# Designing a minibinder against a bacterial GIY-YIG protein

The starting design is a helical minibinder of 63 residues that has no confidently modelled position on its target, a bacterial GIY-YIG domain-containing protein. All structures and effects on binding here come from computer prediction, not from measurement.

Target sequence: MSCYSCCSCECFETPRNFDVSVEAETRFTWRLRDFCHSNIGWYTDRTICDEDLLDDWISKDAFGVYVLWHKDDYCAAHEMFHLRALYVGKGKIGKRLLAHWKNKDFSEEMLVYWTFLELPNRQAKYCEQLLLDTYSVPLNKAETTGELLLCTHLSQFEVD

Starting binder: QKKRRLTYRQARKLEKKAFEYVEKHGPSDEAYAAFVEDYNIDKDSPLAEVIFDSAYRRYKRAQ

Predicted structure:
Amino acid sequence: MSCYSCCSCECFETPRNFDVSVEAETRFTWRLRDFCHSNIGWYTDRTICDEDLLDDWISKDAFGVYVLWHKDDYCAAHEMFHLRALYVGKGKIGKRLLAHWKNKDFSEEMLVYWTFLELPNRQAKYCEQLLLDTYSVPLNKAETTGELLLCTHLSQFEVD
Amino acid sequence: QKKRRLTYRQARKLEKKAFEYVEKHGPSDEAYAAFVEDYNIDKDSPLAEVIFDSAYRRYKRAQ
């Protein structure tokens, strides 16, 4: 199901640019969609204040690339949330997410989503750089040189 | 008159106001310029652009 035709969202074209580069430059099998839809979670007081609950969502050893998302719209006709990427990072996923909660003054009522894909360090470095070279990611500041918007749509079932 | 860069919390609190500017001026560079000027926001604040783009989307869908 897609709400691209009813949501004047210019991001229909953005996955194509990223995926073309990965296909042309590497033999990696992951694509942009994997970073938009894999391992979906969100900040709550329980997930951050209770390390055991966070460990249920994210293995302490998980390493890879993650994206933090701002939910900026909801399409009732398709029951889809529109999300805009705020930050792209790499590292030990759980540890990095906890640091961002503290450093970016996030809160439960502002509900920020995350997605991540576990990757070996070499692949994570390539992926992070390609994302930042392709997209304008607002909280990455000077690290981002891309000009495209990174957006995704998640169904109600994916964010529950 | 110091231009401010928005934190995520500050940006979220201004989302409704951003939408009001889009309604008043239409989805335009003029609306963004008025919004950032009136709230003394650095026009290069990335989160100001994020919330204003969201307002553009909502406005276009409401038409």

Mutations are always in the binder. Each variant is made from, and compared with, the current lead: the best design so far, initially the starting one.

## 1. E15Q and R61H

Neither E15 in helix 1 nor R61 in helix 3 has a reliable contact yet. What follows from E15Q and R61H, which remove opposite charges?

Prediction: The variant is expected to bind more weakly and is dropped. Neither design docks convincingly, so the comparison is uncertain and contacts cannot explain it.

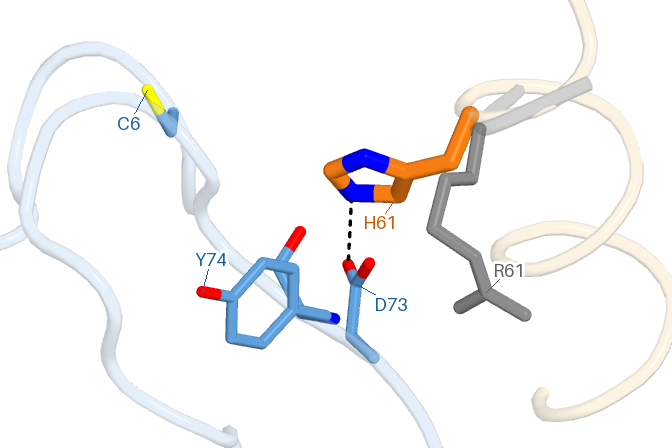
R61H near target C6, D73 and Y74, with the old side chain gray, the new one orange and target residues blue. Each close-up shows one of several predicted models, with close polar atoms joined by dashes; only those that persist from model to model count as bonds in the text.

## 2. V50L

V50 lies in helix 3, with no established target partner. What does the longer side chain of V50L do?

Prediction: The modelled interaction gets much stronger, and this variant becomes the current lead. The binder now docks confidently, with L50 against target H70 and R84. Leucine probably reaches a surface that valine cannot, and it also favors a helix more.

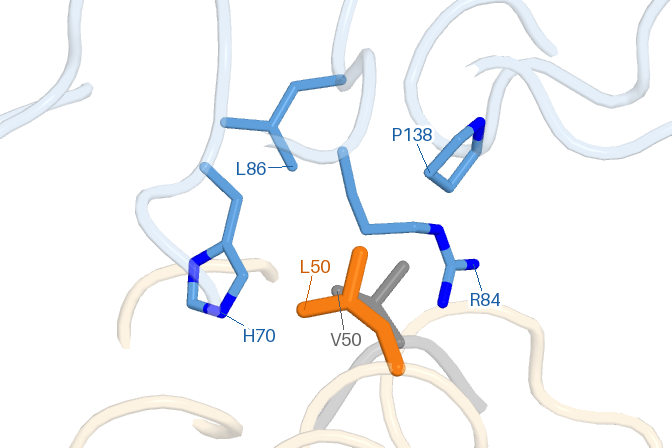
V50L with target H70, R84, L86 and P138.

## 3. R9Y and R61Q

In helix 1, R9 hydrogen-bonds to the backbone of target K104 and rests on target M110. R61 lies against target D73 and C75, forming a salt bridge with D73. How do R9Y and R61Q fare?

Prediction: The pair is expected to reduce affinity, so the lead stands. Y9 still touches target M110 but lacks the hydrogen bond. Q61 meets target Y4 and bonds to the target's Y74 backbone, without a salt bridge. Either loss could be responsible.

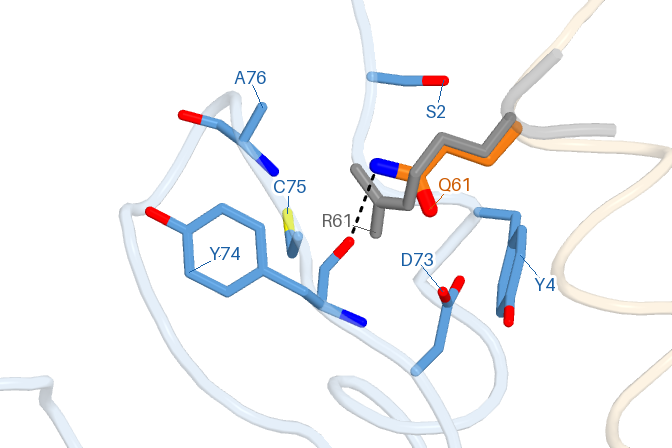
R61Q with target Y4, D73, Y74 and C75.

## 4. F19Y and H25Y

F19 and H25, both in helix 1, make no lasting contact with the target. What is the effect of F19Y and H25Y?

Prediction: This variant is predicted to bind more tightly, and both mutations are carried forward. Neither tyrosine engages the target steadily, so contacts do not explain the gain. An effect on the binder's own fold is possible.

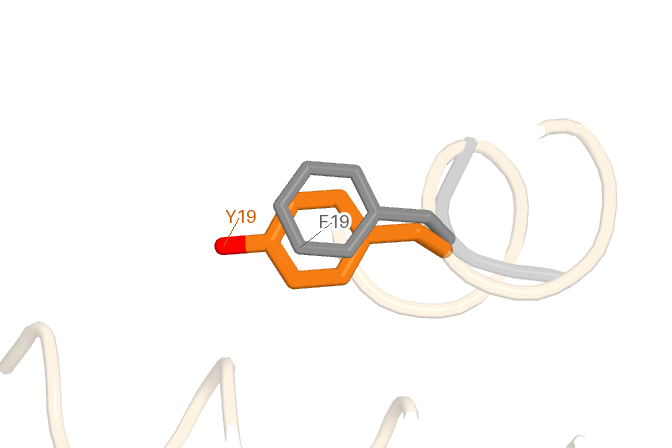
F19Y, with no target residue close enough to draw.

## 5. R57M

R57 in helix 3 leans on target Y4 and H82 and sits near the like charge of target R84. What happens with the uncharged R57M?

Prediction: Modelled affinity falls sharply, the docking becomes uncertain, and R57 stays. Any relief from repulsion seems to be outweighed by losing arginine's reach or charge, perhaps because acidic target D72 is nearby.

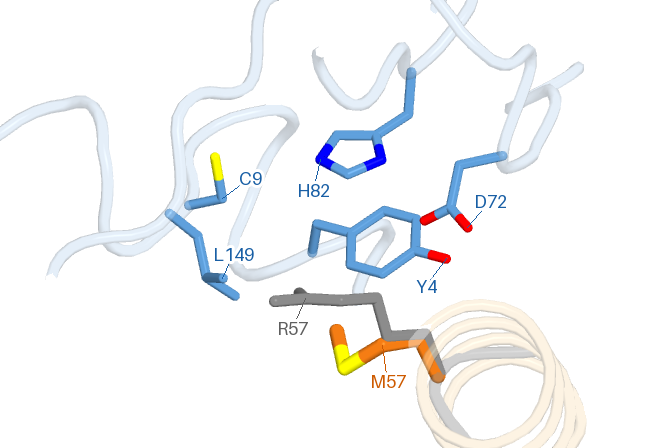
R57M with target Y4, D72 and H82.

## 6. Y8E and R58A

Y8 in helix 1 hydrogen-bonds to target H70 and nestles among target H70, L86, F106, M110 and V112. R58 in helix 3 touches target D73. What do Y8E and R58A do?

Prediction: Binding is predicted to be far weaker, with no dependable placement, and both are discarded. Glutamate is probably ill suited to this largely hydrophobic pocket, though shortening R58 may also cost something.

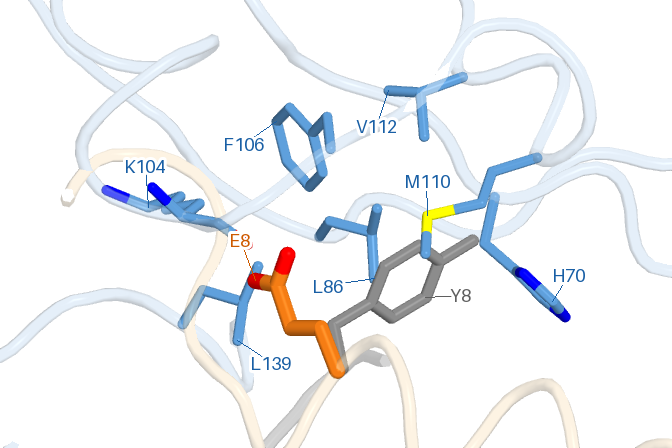
Y8E with target H70, L86, F106, M110 and V112.

## 7. R12A

R12 in helix 1 lies across target H70 and M110 and hydrogen-bonds to the M110 backbone. How does trimming it with R12A affect the interface?

Prediction: R12A is expected to reduce affinity greatly and is not kept. The binder no longer settles in a clear position. A methyl group presumably supplies neither arginine's packing surface nor its hydrogen bond.

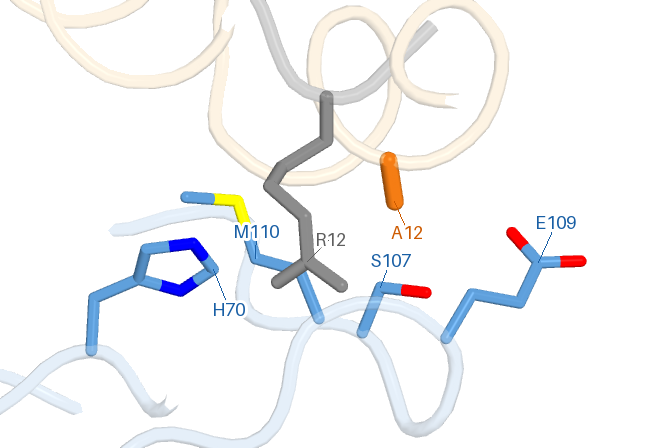
R12A with target H70, S107, E109 and M110.

## 8. R9E

In the current lead, R9 touches target D105 and M110, engaging D105 through a salt bridge and a backbone hydrogen bond. What does the charge reversal R9E bring?

Prediction: The modelled interaction becomes much weaker and the placement unreliable, so R9 remains. Glutamate likely repels target D105, and its side chain cannot donate the hydrogen bond.

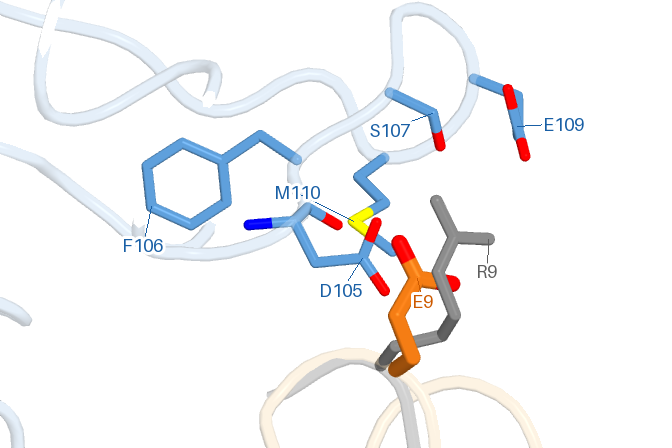
R9E with target D105, F106, S107 and M110.

## 9. E15D and S45D

E15 in helix 1 only grazes target H70, while S45, in the loop before helix 3, has no consistent partner. How do E15D and S45D change things?

Prediction: Together they are expected to enhance affinity, and both join the current lead. Neither aspartate holds a steady target contact. Elsewhere, binder R61 gains a hydrogen bond to the backbone of target Y74, and binder L47 loses contact with target P138. A subtle repositioning may be involved, but neither mutation can be credited alone.

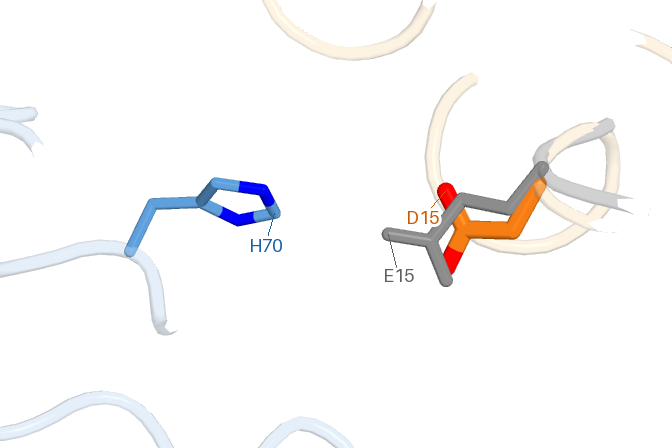
E15D with target H70.

## 10. S54R

S54 in helix 3 hydrogen-bonds to target H70 and D72 and sits against D72. What comes of placing a long, positive side chain here with S54R?

Prediction: The variant is predicted to bind far more weakly and has no trustworthy docking, leaving the lead unchanged. Despite the acidic neighbor, arginine is probably too large for a spot where serine bonds at short range.

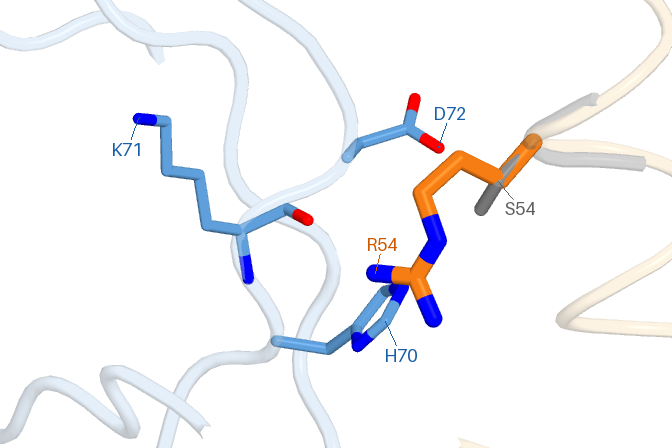
S54R with target H70, K71 and D72.

## 11. R9K and R61L

R9 pairs with target D105. R61 pairs with target D73, touches target C75 and bonds to the target's Y74 backbone. What is the result of R9K, which keeps a charge, with R61L, which removes one?

Prediction: Expected affinity drops steeply, the binder's position becomes doubtful, and the variant is set aside. Leucine cannot make R61's polar contacts, and lysine may not reproduce arginine's bonding geometry. Their separate costs are unknown.

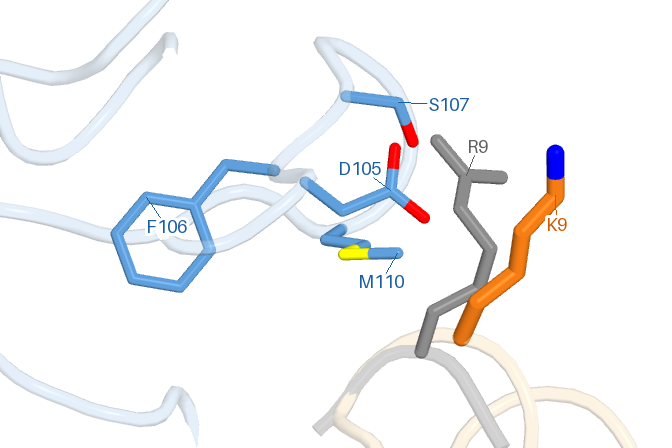
R9K with target D105, F106, S107 and M110.

## 12. Y8R and R58Y

Y8 occupies the pocket beside target H70, while R58 now bonds to the backbone of target D72 and touches target D73. What if they trade residue types, through Y8R and R58Y?

Prediction: The swap greatly weakens the modelled interaction and yields no convincing arrangement, so it is dropped. It plausibly mismatches both sites, putting charge into a hydrophobic pocket while withdrawing it from an acidic patch.

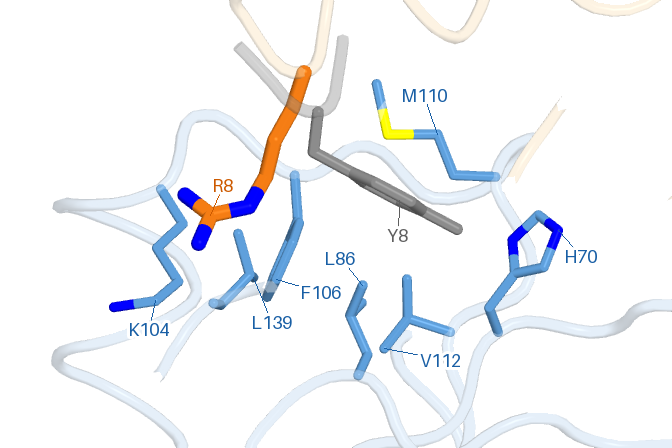
Y8R with target H70, L86, F106, M110 and V112.

## 13. R9M and R12I

R9 bonds to target D105, R12 bonds to the backbone of target M110, and both rest on M110. How do the hydrophobic replacements R9M and R12I compare?

Prediction: Much weaker binding is predicted, and both arginines stay. M9 touches target D105 and S107, and I12 touches target L111, but the arginines' polar bonds are gone. Binder Y8 also leaves target M110. Binder S54 loses its bond to target H70 and gains one to the target's D72 backbone, while binder R58 loses its bond to that backbone. The disturbance thus appears to spread to helix 3.

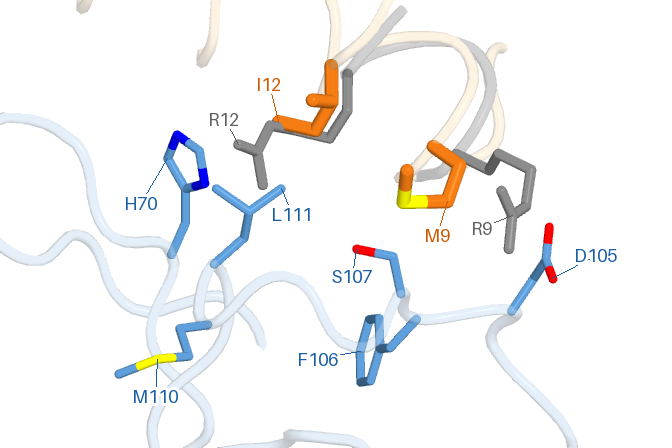
R9M and R12I with target H70, D105, S107, M110 and L111.

## 14. P46Y and K60S

In helix 3, P46 sits against target P138 and K141, and K60 just brushes target S8. What do P46Y and K60S do?

Prediction: They are expected to reduce affinity substantially, leave the docking unresolved, and are not adopted. Tyrosine may crowd the space that compact proline fits, although a cost from K60S cannot be excluded.

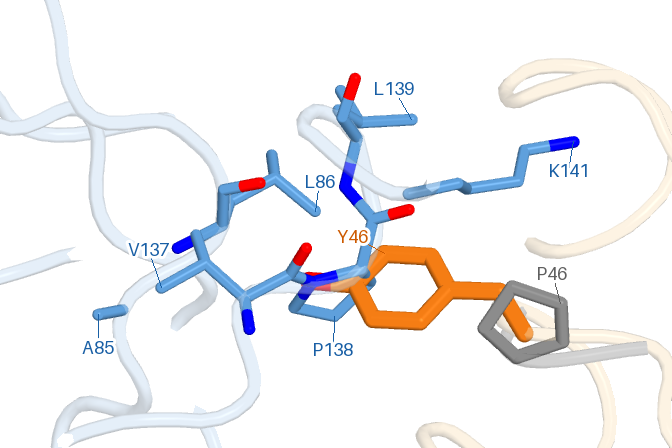
P46Y with target L86, P138, L139 and K141.

## 15. Y8L and P46A

Y8 fills the pocket lined by target L86, F106, M110 and V112, and P46 meets target P138 and K141. How do the smaller, nonpolar Y8L and P46A fare?

Prediction: The modelled interaction is far weaker, with no secure placement, so the lead holds. Leucine lacks tyrosine's ring and its hydrogen bond to target H70, while alanine lacks proline's rigidity. Either could matter.

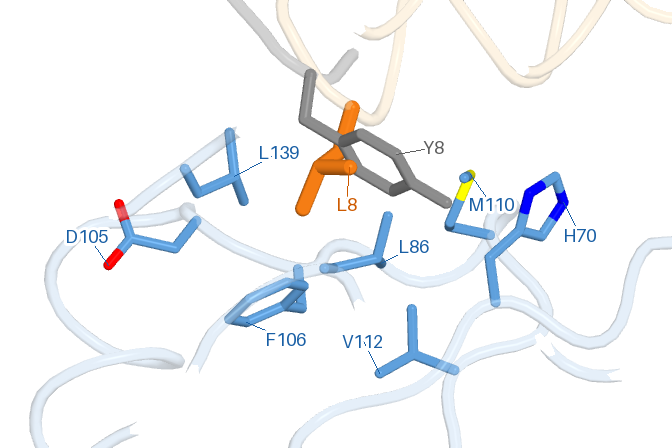
Y8L with target H70, L86, F106, M110 and V112.

## 16. R57N and R61G

In the current lead, R57 forms a salt bridge with target D72, and R61 with target D73. What follows from R57N and R61G?

Prediction: This variant is expected to bind much more weakly, cannot be placed confidently, and is discarded. Neither replacement can form a salt bridge with the acidic pair, and glycine may also loosen helix 3.

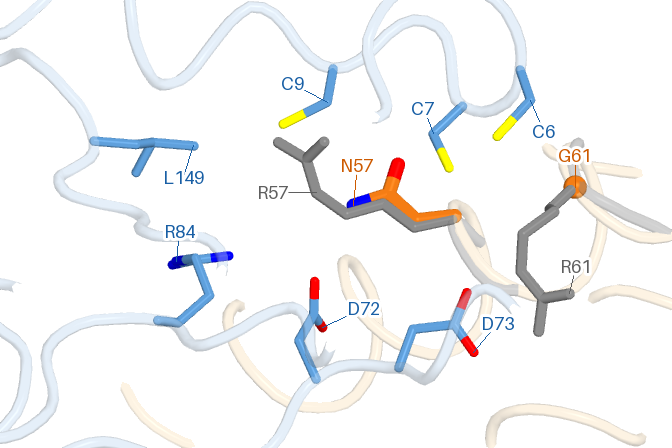
R57N and R61G with target D72, D73 and R84.

## 17. Y8W

Y8 combines hydrophobic packing with a hydrogen bond to target H70. What does the larger aromatic ring of Y8W do?

Prediction: Predicted affinity is far lower, the docking loses definition, and Y8 is retained. Tryptophan probably fits poorly and cannot put a hydrogen-bonding group where tyrosine's hydroxyl sits. Together with the glutamate, arginine and leucine variants, this suggests a pocket particular about both shape and chemistry.

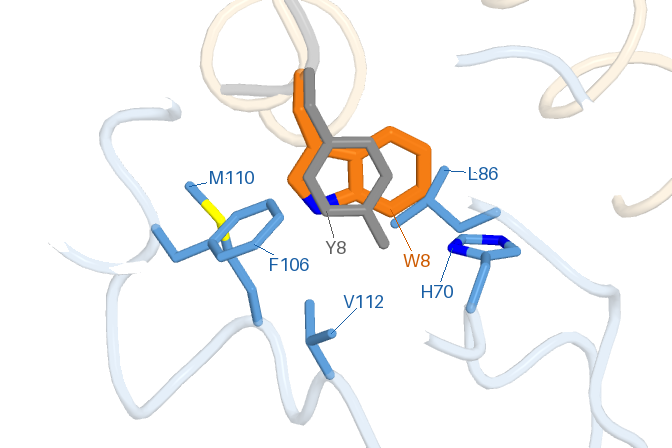
Y8W with target H70, L86, F106, M110 and V112.

## What this target wants

The best design overall is variant 9, carrying E15D, F19Y, H25Y, S45D and V50L. It docks confidently and is predicted to bind far more tightly than the starting design.

Final binder: QKKRRLTYRQARKLDKKAYEYVEKYGPSDEAYAAFVEDYNIDKDDPLAELIFDSAYRRYKRAQ

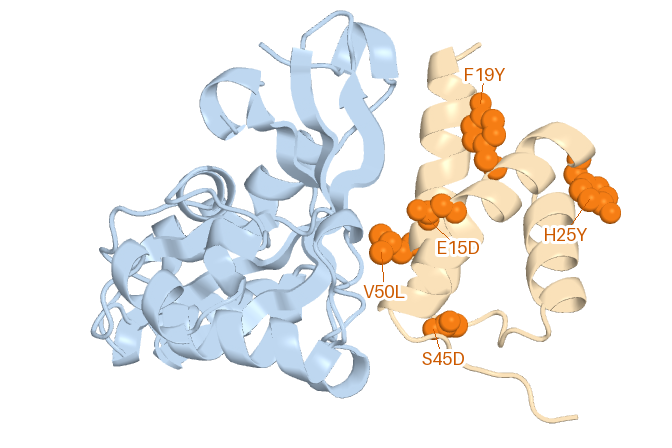
The final complex, with the target pale blue, the binder pale orange and side chains that differ from the start as orange spheres.

On binder helix 1, the predictions favor tyrosine at position 8, filling the hydrophobic pocket and bonding to target H70. They favor arginines at 9 and 12, which cover target M110 and bond to target D105 and the M110 backbone, respectively.

On helix 3, they favor leucine at 50 against target H70 and R84, a small hydrogen-bonding serine at 54, and arginine at 57 facing target D72. Arginines at 58 and 61 complement target D72 and D73, and proline at 46 fits against target P138, though these were only changed alongside other mutations. Binder L47 on target L139 and the salt bridge from binder D53 to target R84 are untested.

The predictions argue against enlarging position 8 or 54, placing an acid at 9, or giving up the interface arginines for short or hydrophobic side chains.